The target is a RING-type domain-containing protein from Haemaphysalis longicornis, possibly just one domain of it: MASAGTQYTVFGFDSRIDWKPTVFVDGLPRNRVCSACSMVSSAIALLPCNHLLCNKCYESRGDGECSRCPLDQDIWKPEDVAWSTFTKDNLLGRKVSGMCSALSPRENLMRCN

The starting binder is a 120-residue nanobody, numbered sequentially rather than by an antibody scheme: QVQLQESGGGLVQPGGSLRLSCAASGSVSNINRMGWYRQAPGKQREQVATIFKSGNPYYADSVKGRFTISRDNAKNTVYLQMNSLKPEDTAVYYCNAFSLIDDFDISFSWGQGTQVTVSS

Modelled complex:
């Protein structure tokens, strides 16, 4: 059992957690980790070559009618990229270790260890 | 929850042709792409062809010009037309589908595989 959780750096969710290495007690969906930077963002691209890129690493694809995967140089059309969202509400409802954030009762709160 | 059923494998001589079929059932509305992978004994599974939601195809270099992927949306079925078959095409061919739903893992489903054997 992974009693210590898994550490991720996330971005695109909330200024209090973004860019801060954080231990998620129950982990995060594994197929949402960026293949290039190993971070989890609010948006992820499934490329035609099946690499996963966060929106930040996706900007390295080049502009124009065709794009290139920064990991394997495969060339594809942006229309064949599939996007998926990891919502702020879902992320902020997860248990974390060693982090406490006491917000108003009307905000989503991450649980303290 | 996507179930995939392959058919159409078999034994064929070099230069011959086969047509594989893969019917999808279950939660088919979330499928983003379907395709074919193959695995020869002692080798890693490799992508052969994929058809995207747009209808655009992708082919591995080793099969380009010989294989054609197509889709029948009414039947939720993809096909792989394999022409000019070579002994190195011998493998178990697997149908695959990727499904995307926000907040969930990006998921994929595999069929059970169908054997293709190319030999004299």
């Amino acid at each position: 059992m992974a009693s210590a959780g898994t550490q991720y750096t996330v971005f695109g969710f909330d200024s209090r957690i973004d860019w801060k290495p954080t231990v998620f007690v129950d982990g995060l969906p594994r197929n949402r980790v960026c293949s290039a930077c190993s971070m989890v963002s609010s948006a992820i691209a499934l490329l035609p070559c099946n690499h996963l890129l966060c929106n930040k690493c996706y900007e390295s694809r080049g502009d124009g009618e065709c794009s290139r995967c920064p990991l394997d140089q495969d060339i594809w059309k942006p229309e064949d990229v599939a996007w998926s969202t990891f919502t702020k509400d879902n992320l902020l409802g997860r248990k974390v270790s060693g982090m406490c954030s006491a917000l108003s009762p009307r905000e989503n709160l991450m649980r303290c260890n | 929850q996507v179930q995939l059923q392959e058919s159409g494998g078999g034994l064929v001589q070099p230069g011959g042709s086969l047509r594989l079929s893969c019917a999808a059932s279950g939660s088919v509305s979330n499928i983003n792409r379907m395709g074919w992978y193959r695995q020869a004994p002692g080798k890693q599974r490799e992508q052969v062809a994929t058809i995207f939601k747009s209808g655009n195809p992708y082919y591995a270099d080793s099969v380009k010009g010989r294989f054609t992927i197509s889709r029948d949306n009414a039947k939720n079925t993809v096909y792989l037309q394999m022409n000019s078959l070579k002994p190195e095409d011998t493998a178990v061919y697997y149908c695959n589908a990727f499904s995307l739903i926000d907040d969930f893992d990006i998921s994929f489903s595999w069929g059970q595989g169908t054997q293709v054997t190319v030999s004299s």

The site spans the target's helical Asn31 and Arg32, strand residues including Leu46, Asn50 and Ala82 to Thr85, and loops bearing Pro48, Glu79 and Asp80. The nanobody's CDR2 meets the acidic loop, while Arg33 in CDR1 hydrogen-bonds to the target backbone and, like framework Tyr37, to target Asn50. CDR3 covers the target's Leu46, Asn31, Arg32 and Ser84 to Thr87.

All structures and effects on binding here are computed, judged from a predicted interface rather than measured. Each mutant is compared with its parent, the best design up to that point.

## Positions 98 and 103

The mutant p.Phe98Thr/p.Asp103Thr is about as likely to bind as the parent, by the model. Binder residue 98 gives up packing against target Asn50 and only grazes Leu46. Thr103 loses the aspartate's hydrogen bonds to target Thr87 but keeps the backbone pairing with Thr85 and adds a backbone bond to Ser84. Neither original side chain looks essential, and the parent stays.

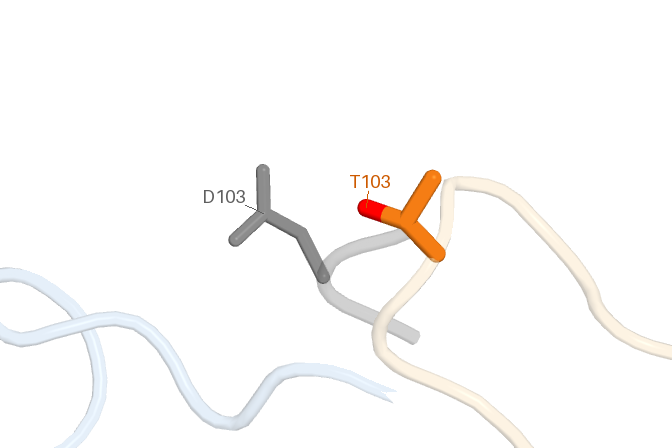
The p.Asp103Thr replacement, with no target residue near enough to draw; close-ups show old side chains in gray, new ones in orange and target residues in blue. Each close-up shows one of several predicted models, with close polar atoms joined by dashes; the discussion ignores those that don't recur across predictions.

## Positions 103 and 106

With p.Asp103Asn/p.Ile106Phe, predicted binding is essentially unchanged. Asn103 retains only the backbone pairing with target Thr85, and Phe106 lies against target Asn31 and Ser84 instead of Leu46. The binder's Gln47 and Tyr58 gain hydrogen bonds while its Arg33 loses some, perhaps an even trade. The parent is kept.

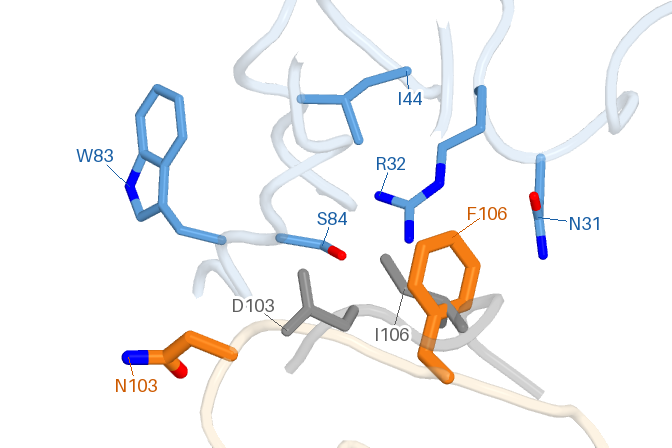
The p.Asp103Asn/p.Ile106Phe replacements beside target Asn31, Arg32, Ile44, Trp83 and Ser84.

## Positions 52 and 103

The pair p.Phe52Gly/p.Asp103Asn is predicted to weaken binding severely, and the model cannot place the nanobody with confidence. Since Asn103 is tolerated in the previous mutant, suspicion falls on glycine, which removes the ring that rests on target Pro48 and Asp80.

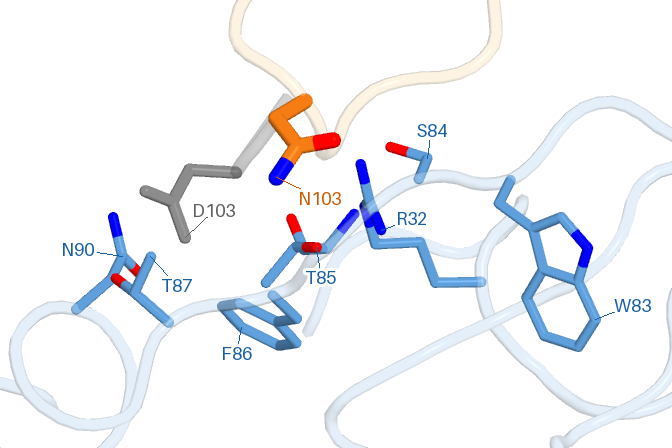
The p.Asp103Asn replacement, laid onto the parent's pose, near target Arg32, Trp83 to Thr87 and Asn90.

## Positions 54 and 58

For p.Ser54Gly/p.Tyr58Phe the modelled interface deteriorates sharply, leaving no reliable pose. Each replacement removes a hydroxyl. That of binder Ser54 hydrogen-bonds to target Asp80, whereas Tyr58 only brushes target Asp74, so the serine is the likelier loss, though the two are not separated.

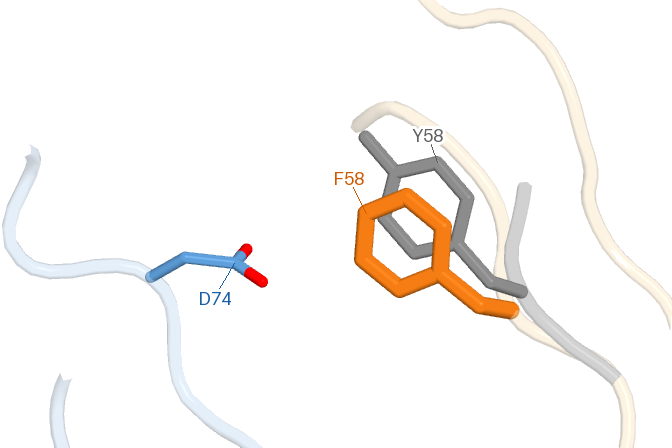
The p.Tyr58Phe replacement next to target Asp74.

## Positions 103 and 106 again

Combining p.Asp103Thr/p.Ile106Val is expected to hurt. Thr103 now makes no lasting contact, and the shorter Val106 touches target Asn31 without reaching Leu46. The binder's Asp102 also loses its bonds to target Ser84 and Thr85. Thr103 is tolerated alongside Thr98, so valine, or this particular combination, may be loosening CDR3.

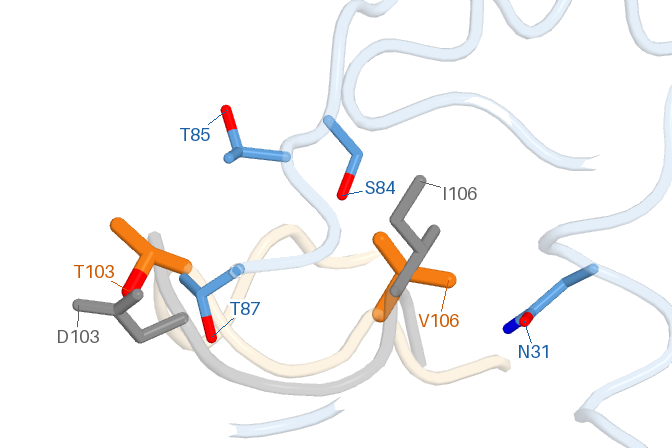
The p.Asp103Thr/p.Ile106Val replacements with target Asn31, Ser84, Thr85 and Thr87.

## Positions 54 and 100

By the model, p.Ser54Lys/p.Leu100Met is far less likely to bind, and no trustworthy pose emerges. Lysine might seem a natural partner for target Asp80, but it is much longer than the serine bonded there and may not fit. Methionine in place of the leucine lying on target Ala82 could also contribute.

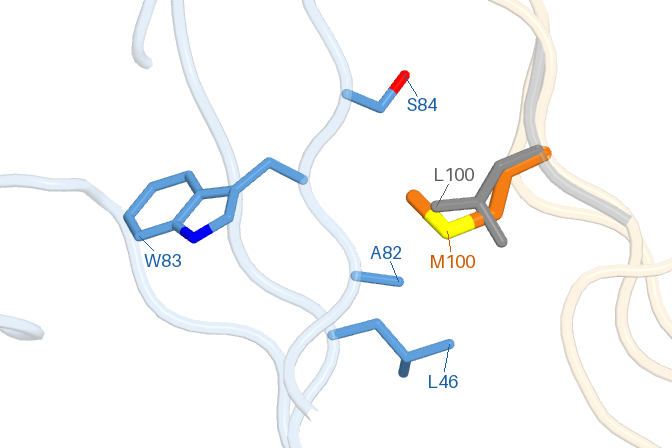
The p.Leu100Met replacement among target Leu46, Ala82, Trp83 and Ser84.

## Positions 54 and 103

The replacements p.Ser54His/p.Asp103Ser are predicted to impair binding greatly, again without a convincing placement. Binder position 103 has already accepted other polar residues, which points toward histidine: its ring probably cannot reproduce serine's close hydrogen bond to target Asp80.

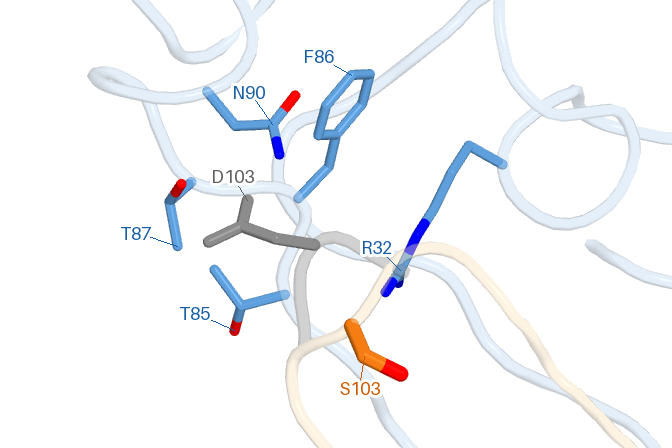
The p.Asp103Ser replacement near target Arg32, Thr85, Phe86, Thr87 and Asn90.

## Positions 32 and 106

The mutant p.Asn32Phe/p.Ile106Met is predicted to strengthen binding. Where the binder's Asn32 hardly reached target Ala82, Phe32 spreads across Asp80, Val81 and Ala82. Met106 lies against target Asn31, without isoleucine's backbone bond there or its contact with Leu46.

Binder Arg33 lets go of target Leu46 and Asp80, but binder Gln47 and Tyr58 now engage target Pro48. The surface buried by the new ring is a plausible source of the gain, although the replacements are not tested apart. Both are carried forward in the new parent.

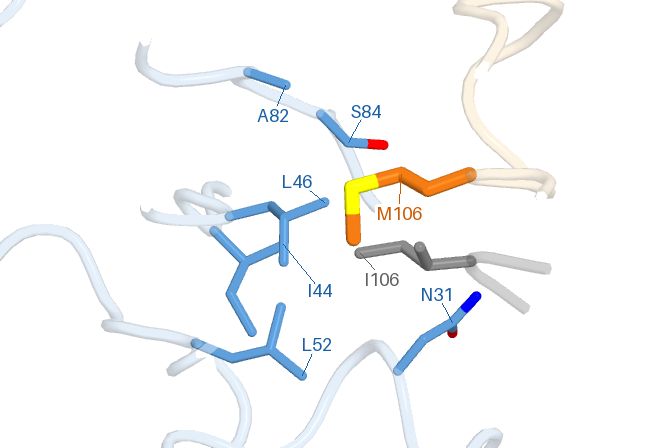
The p.Ile106Met replacement with target Asn31, Ile44, Leu46, Leu52, Ala82 and Ser84.

## Positions 104 and 106

With p.Phe104Asn/p.Met106Leu, the modelled interface deteriorates. Asn104 keeps the backbone bond to target Arg32 and adds packing on Thr85, but Leu106 scarcely reaches target Asn31. Farther off, the binder's Phe32 slips from target Asp80 and Val81, which may outweigh the local gain.

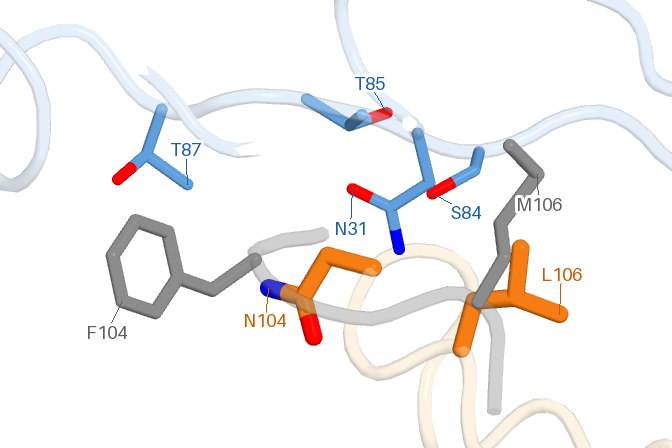
The p.Phe104Asn/p.Met106Leu replacements beside target Asn31, Ser84, Thr85 and Thr87.

## Positions 52 and 104

The pair p.Phe52Glu/p.Phe104Tyr is expected to hurt binding. Glu52 gives up the ring's contact with target Pro48 and brings a negative charge close to Asp80, a probable repulsion. Tyr104 keeps the backbone bond to target Arg32 and reaches Thr87, but binder Phe32 again leaves target Asp80 and Val81.

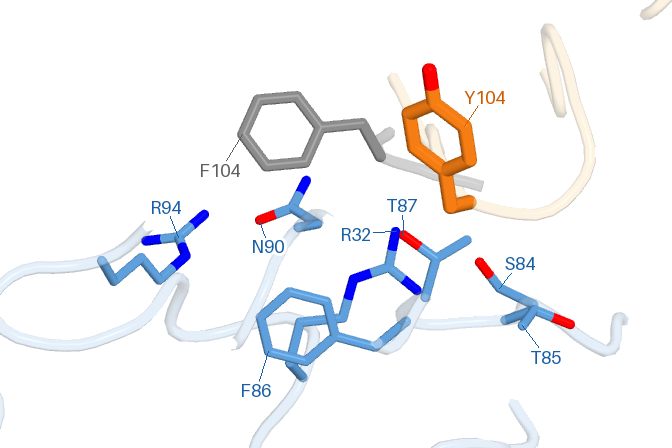
The p.Phe104Tyr replacement near target Arg32, Ser84 to Thr87, Asn90 and Arg94.

## Positions 32 and 58

The model makes p.Phe32Leu/p.Tyr58Glu much less likely to bind. Leu32 covers only Ala82 of the target patch under the phenylalanine. In this parent, binder Tyr58 packs against target Pro48, Cys49 and Asp74 and hydrogen-bonds to the last; glutamate holds none of these, perhaps repelled by Asp74. The nanobody shifts, and its Tyr37 loses target Asn50.

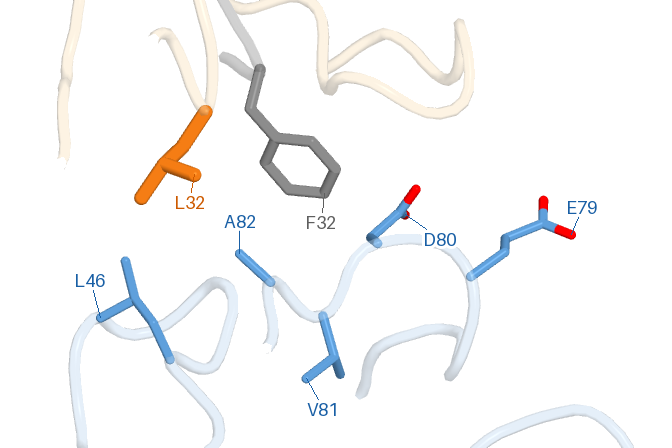
The p.Phe32Leu replacement with target Leu46 and Glu79 to Ala82.

## Positions 54 and 56

A large loss of binding is predicted for p.Ser54Gly/p.Asn56Arg. Gly54 still bonds to target Glu79 and Asp80 through its backbone, but Arg56 abandons asparagine's hydrogen bonds to that pair and forms a salt bridge with target Asp74. The pose moves, breaking bonds from binder Arg33, Tyr37 and Gln47. The salt bridge apparently cannot make up for that displaced network.

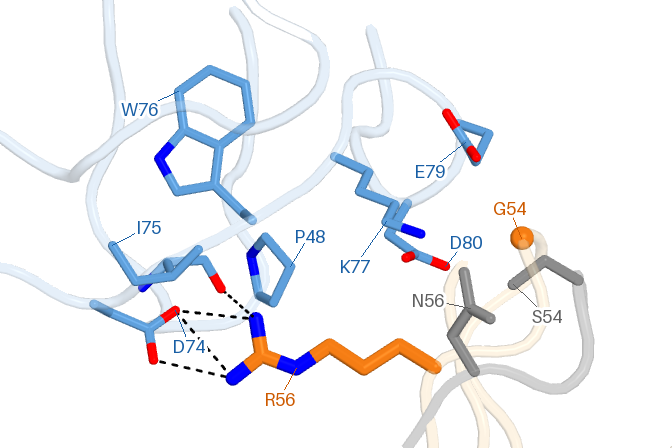
The p.Ser54Gly/p.Asn56Arg replacements with target Pro48, Asp74 to Lys77, Glu79 and Asp80.

## Positions 33 and 102

The modelled interface deteriorates badly with p.Arg33Met/p.Asp102Tyr. Methionine cannot supply arginine's hydrogen bonds to the target's Leu47 backbone and Asn50, and merely skims Leu46. Tyr102 finds no stable partner, but Asp102 makes only marginal contact in this parent, so losing the arginine is probably the greater cost.

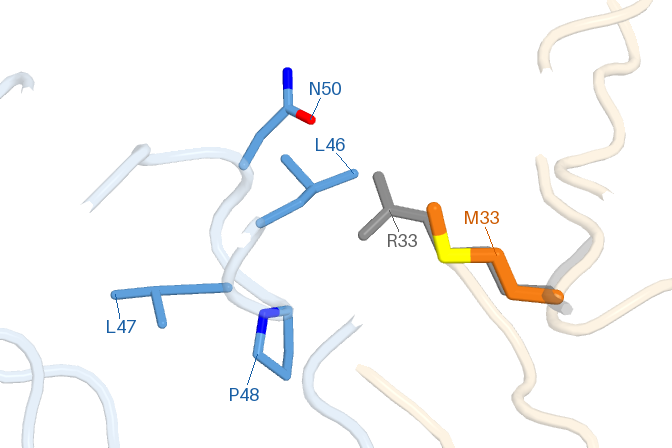
The p.Arg33Met replacement facing target Leu46, Leu47, Pro48 and Asn50.

## Positions 54 and 104

The mutant p.Ser54Arg/p.Phe104Gln is predicted to weaken binding drastically and has no dependable pose. Binder residue 104 bonds to target Arg32 through its backbone, which glutamine should still allow. Arginine at 54 is the stronger suspect, probably too bulky for serine's place against target Glu79 and Asp80 despite its complementary charge.

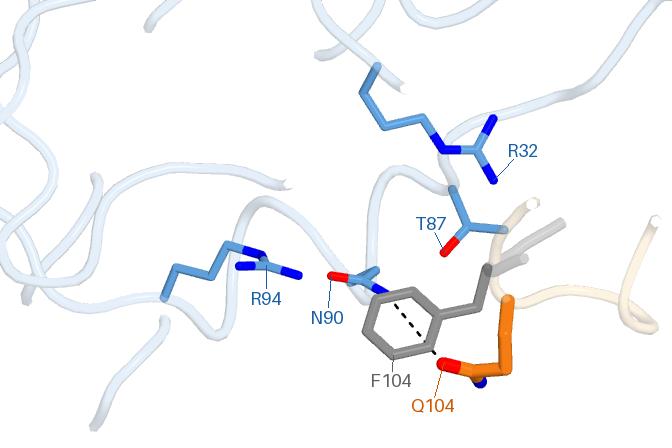
The p.Phe104Gln replacement near target Arg32, Thr87, Asn90 and Arg94.

## Positions 104 and 108

The pair p.Phe104Asn/p.Phe108Trp is predicted to improve binding. Asn104 keeps the backbone bond to target Arg32, adds one to Ser84 and packs against Thr85. The larger Trp108 settles on target Leu46, which phenylalanine only grazed, and binder Met106 gains contact with target Arg32.

Asn104 also appears in the unfavorable mutant with Leu106, so its value may depend on its neighbors, or tryptophan may supply the gain. Both replacements pass into the new parent.

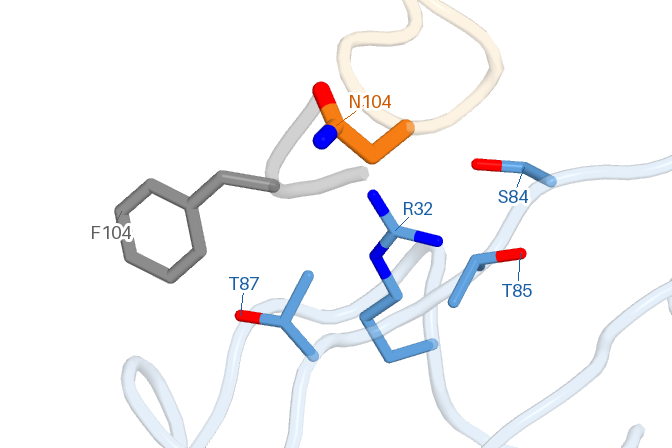
The p.Phe104Asn replacement with target Arg32, Ser84, Thr85 and Thr87.

## Positions 105 and 106

Introducing p.Asp105Glu/p.Met106Leu is expected to hurt considerably. Glu105 forms a salt bridge with target Arg32, which aspartate barely reached, while Leu106 trades packing on Arg32 for Leu46 and adds a backbone bond to Asn31. These local contacts do not explain the outcome. However, binder Gln47 loses target Pro48 and, as in the earlier Leu106 mutant, binder Phe32 lifts off target Asp80 and Val81. The parent stands.

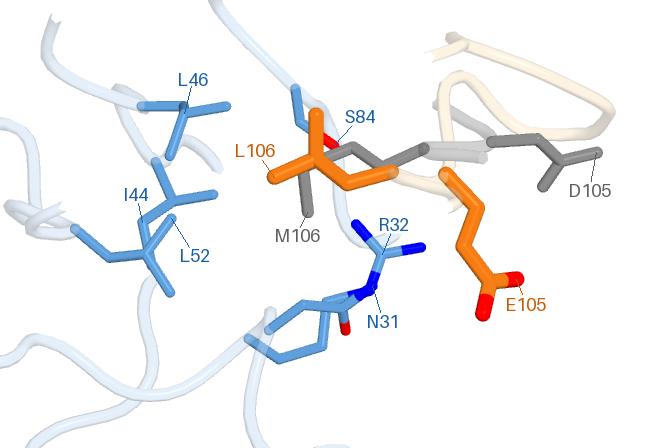
The p.Asp105Glu/p.Met106Leu replacements with target Asn31, Arg32, Ile44, Leu46, Leu52 and Ser84.

## The final design

The best design is p.Asn32Phe/p.Phe104Asn/p.Ile106Met/p.Phe108Trp, which has a confidently modelled interface and is predicted to bind far better than the starting nanobody. Its sequence is: QVQLQESGGGLVQPGGSLRLSCAASGSVSNIFRMGWYRQAPGKQREQVATIFKSGNPYYADSVKGRFTISRDNAKNTVYLQMNSLKPEDTAVYYCNAFSLIDDNDMSWSWGQGTQVTVSS

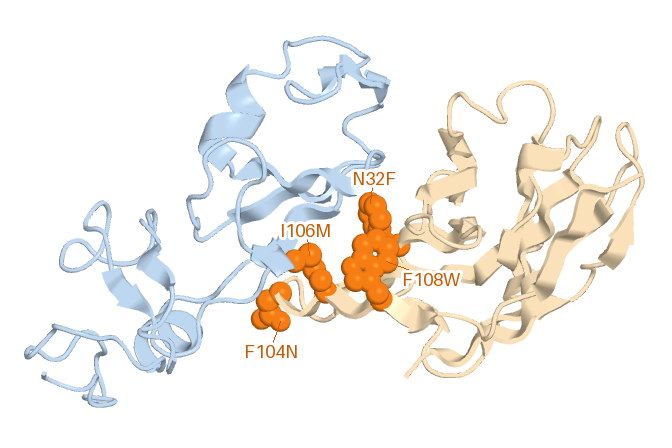
The whole final complex, with the target in pale blue, the binder in pale orange and side chains that differ from the start as orange spheres.

## What this target wants

Because replacements come in pairs, preferences at single positions remain inferences. The predictions favor aromatic side chains over the target's exposed patches: binder Phe32 on Asp80 to Ala82, Phe52 on Pro48 and Asp80, Tyr58 on Pro48, Cys49 and Asp74, and Trp108 on Leu46.

They also favor compact hydrogen-bonding residues, the binder's Ser54 and Asn56, at the target's acidic loop. Binder Arg33, Tyr37 and Gln47 hold the target's Leu47, Asn50 and Pro48, respectively. In CDR3, Asn104 and a flexible Met106 suit the surface around target Arg32 and Ser84. Binder position 103 bonds through its backbone and, like 98, tolerates some change.

The predictions disfavor glycine or bulky residues at binder position 54, arginine at 56, glycine at 52, glutamate at 52 or 58 near the target's aspartates, leucine at 32 or 106, and loss of Arg33. A new salt bridge is not expected to help when it comes at the expense of this established packing and hydrogen bonding.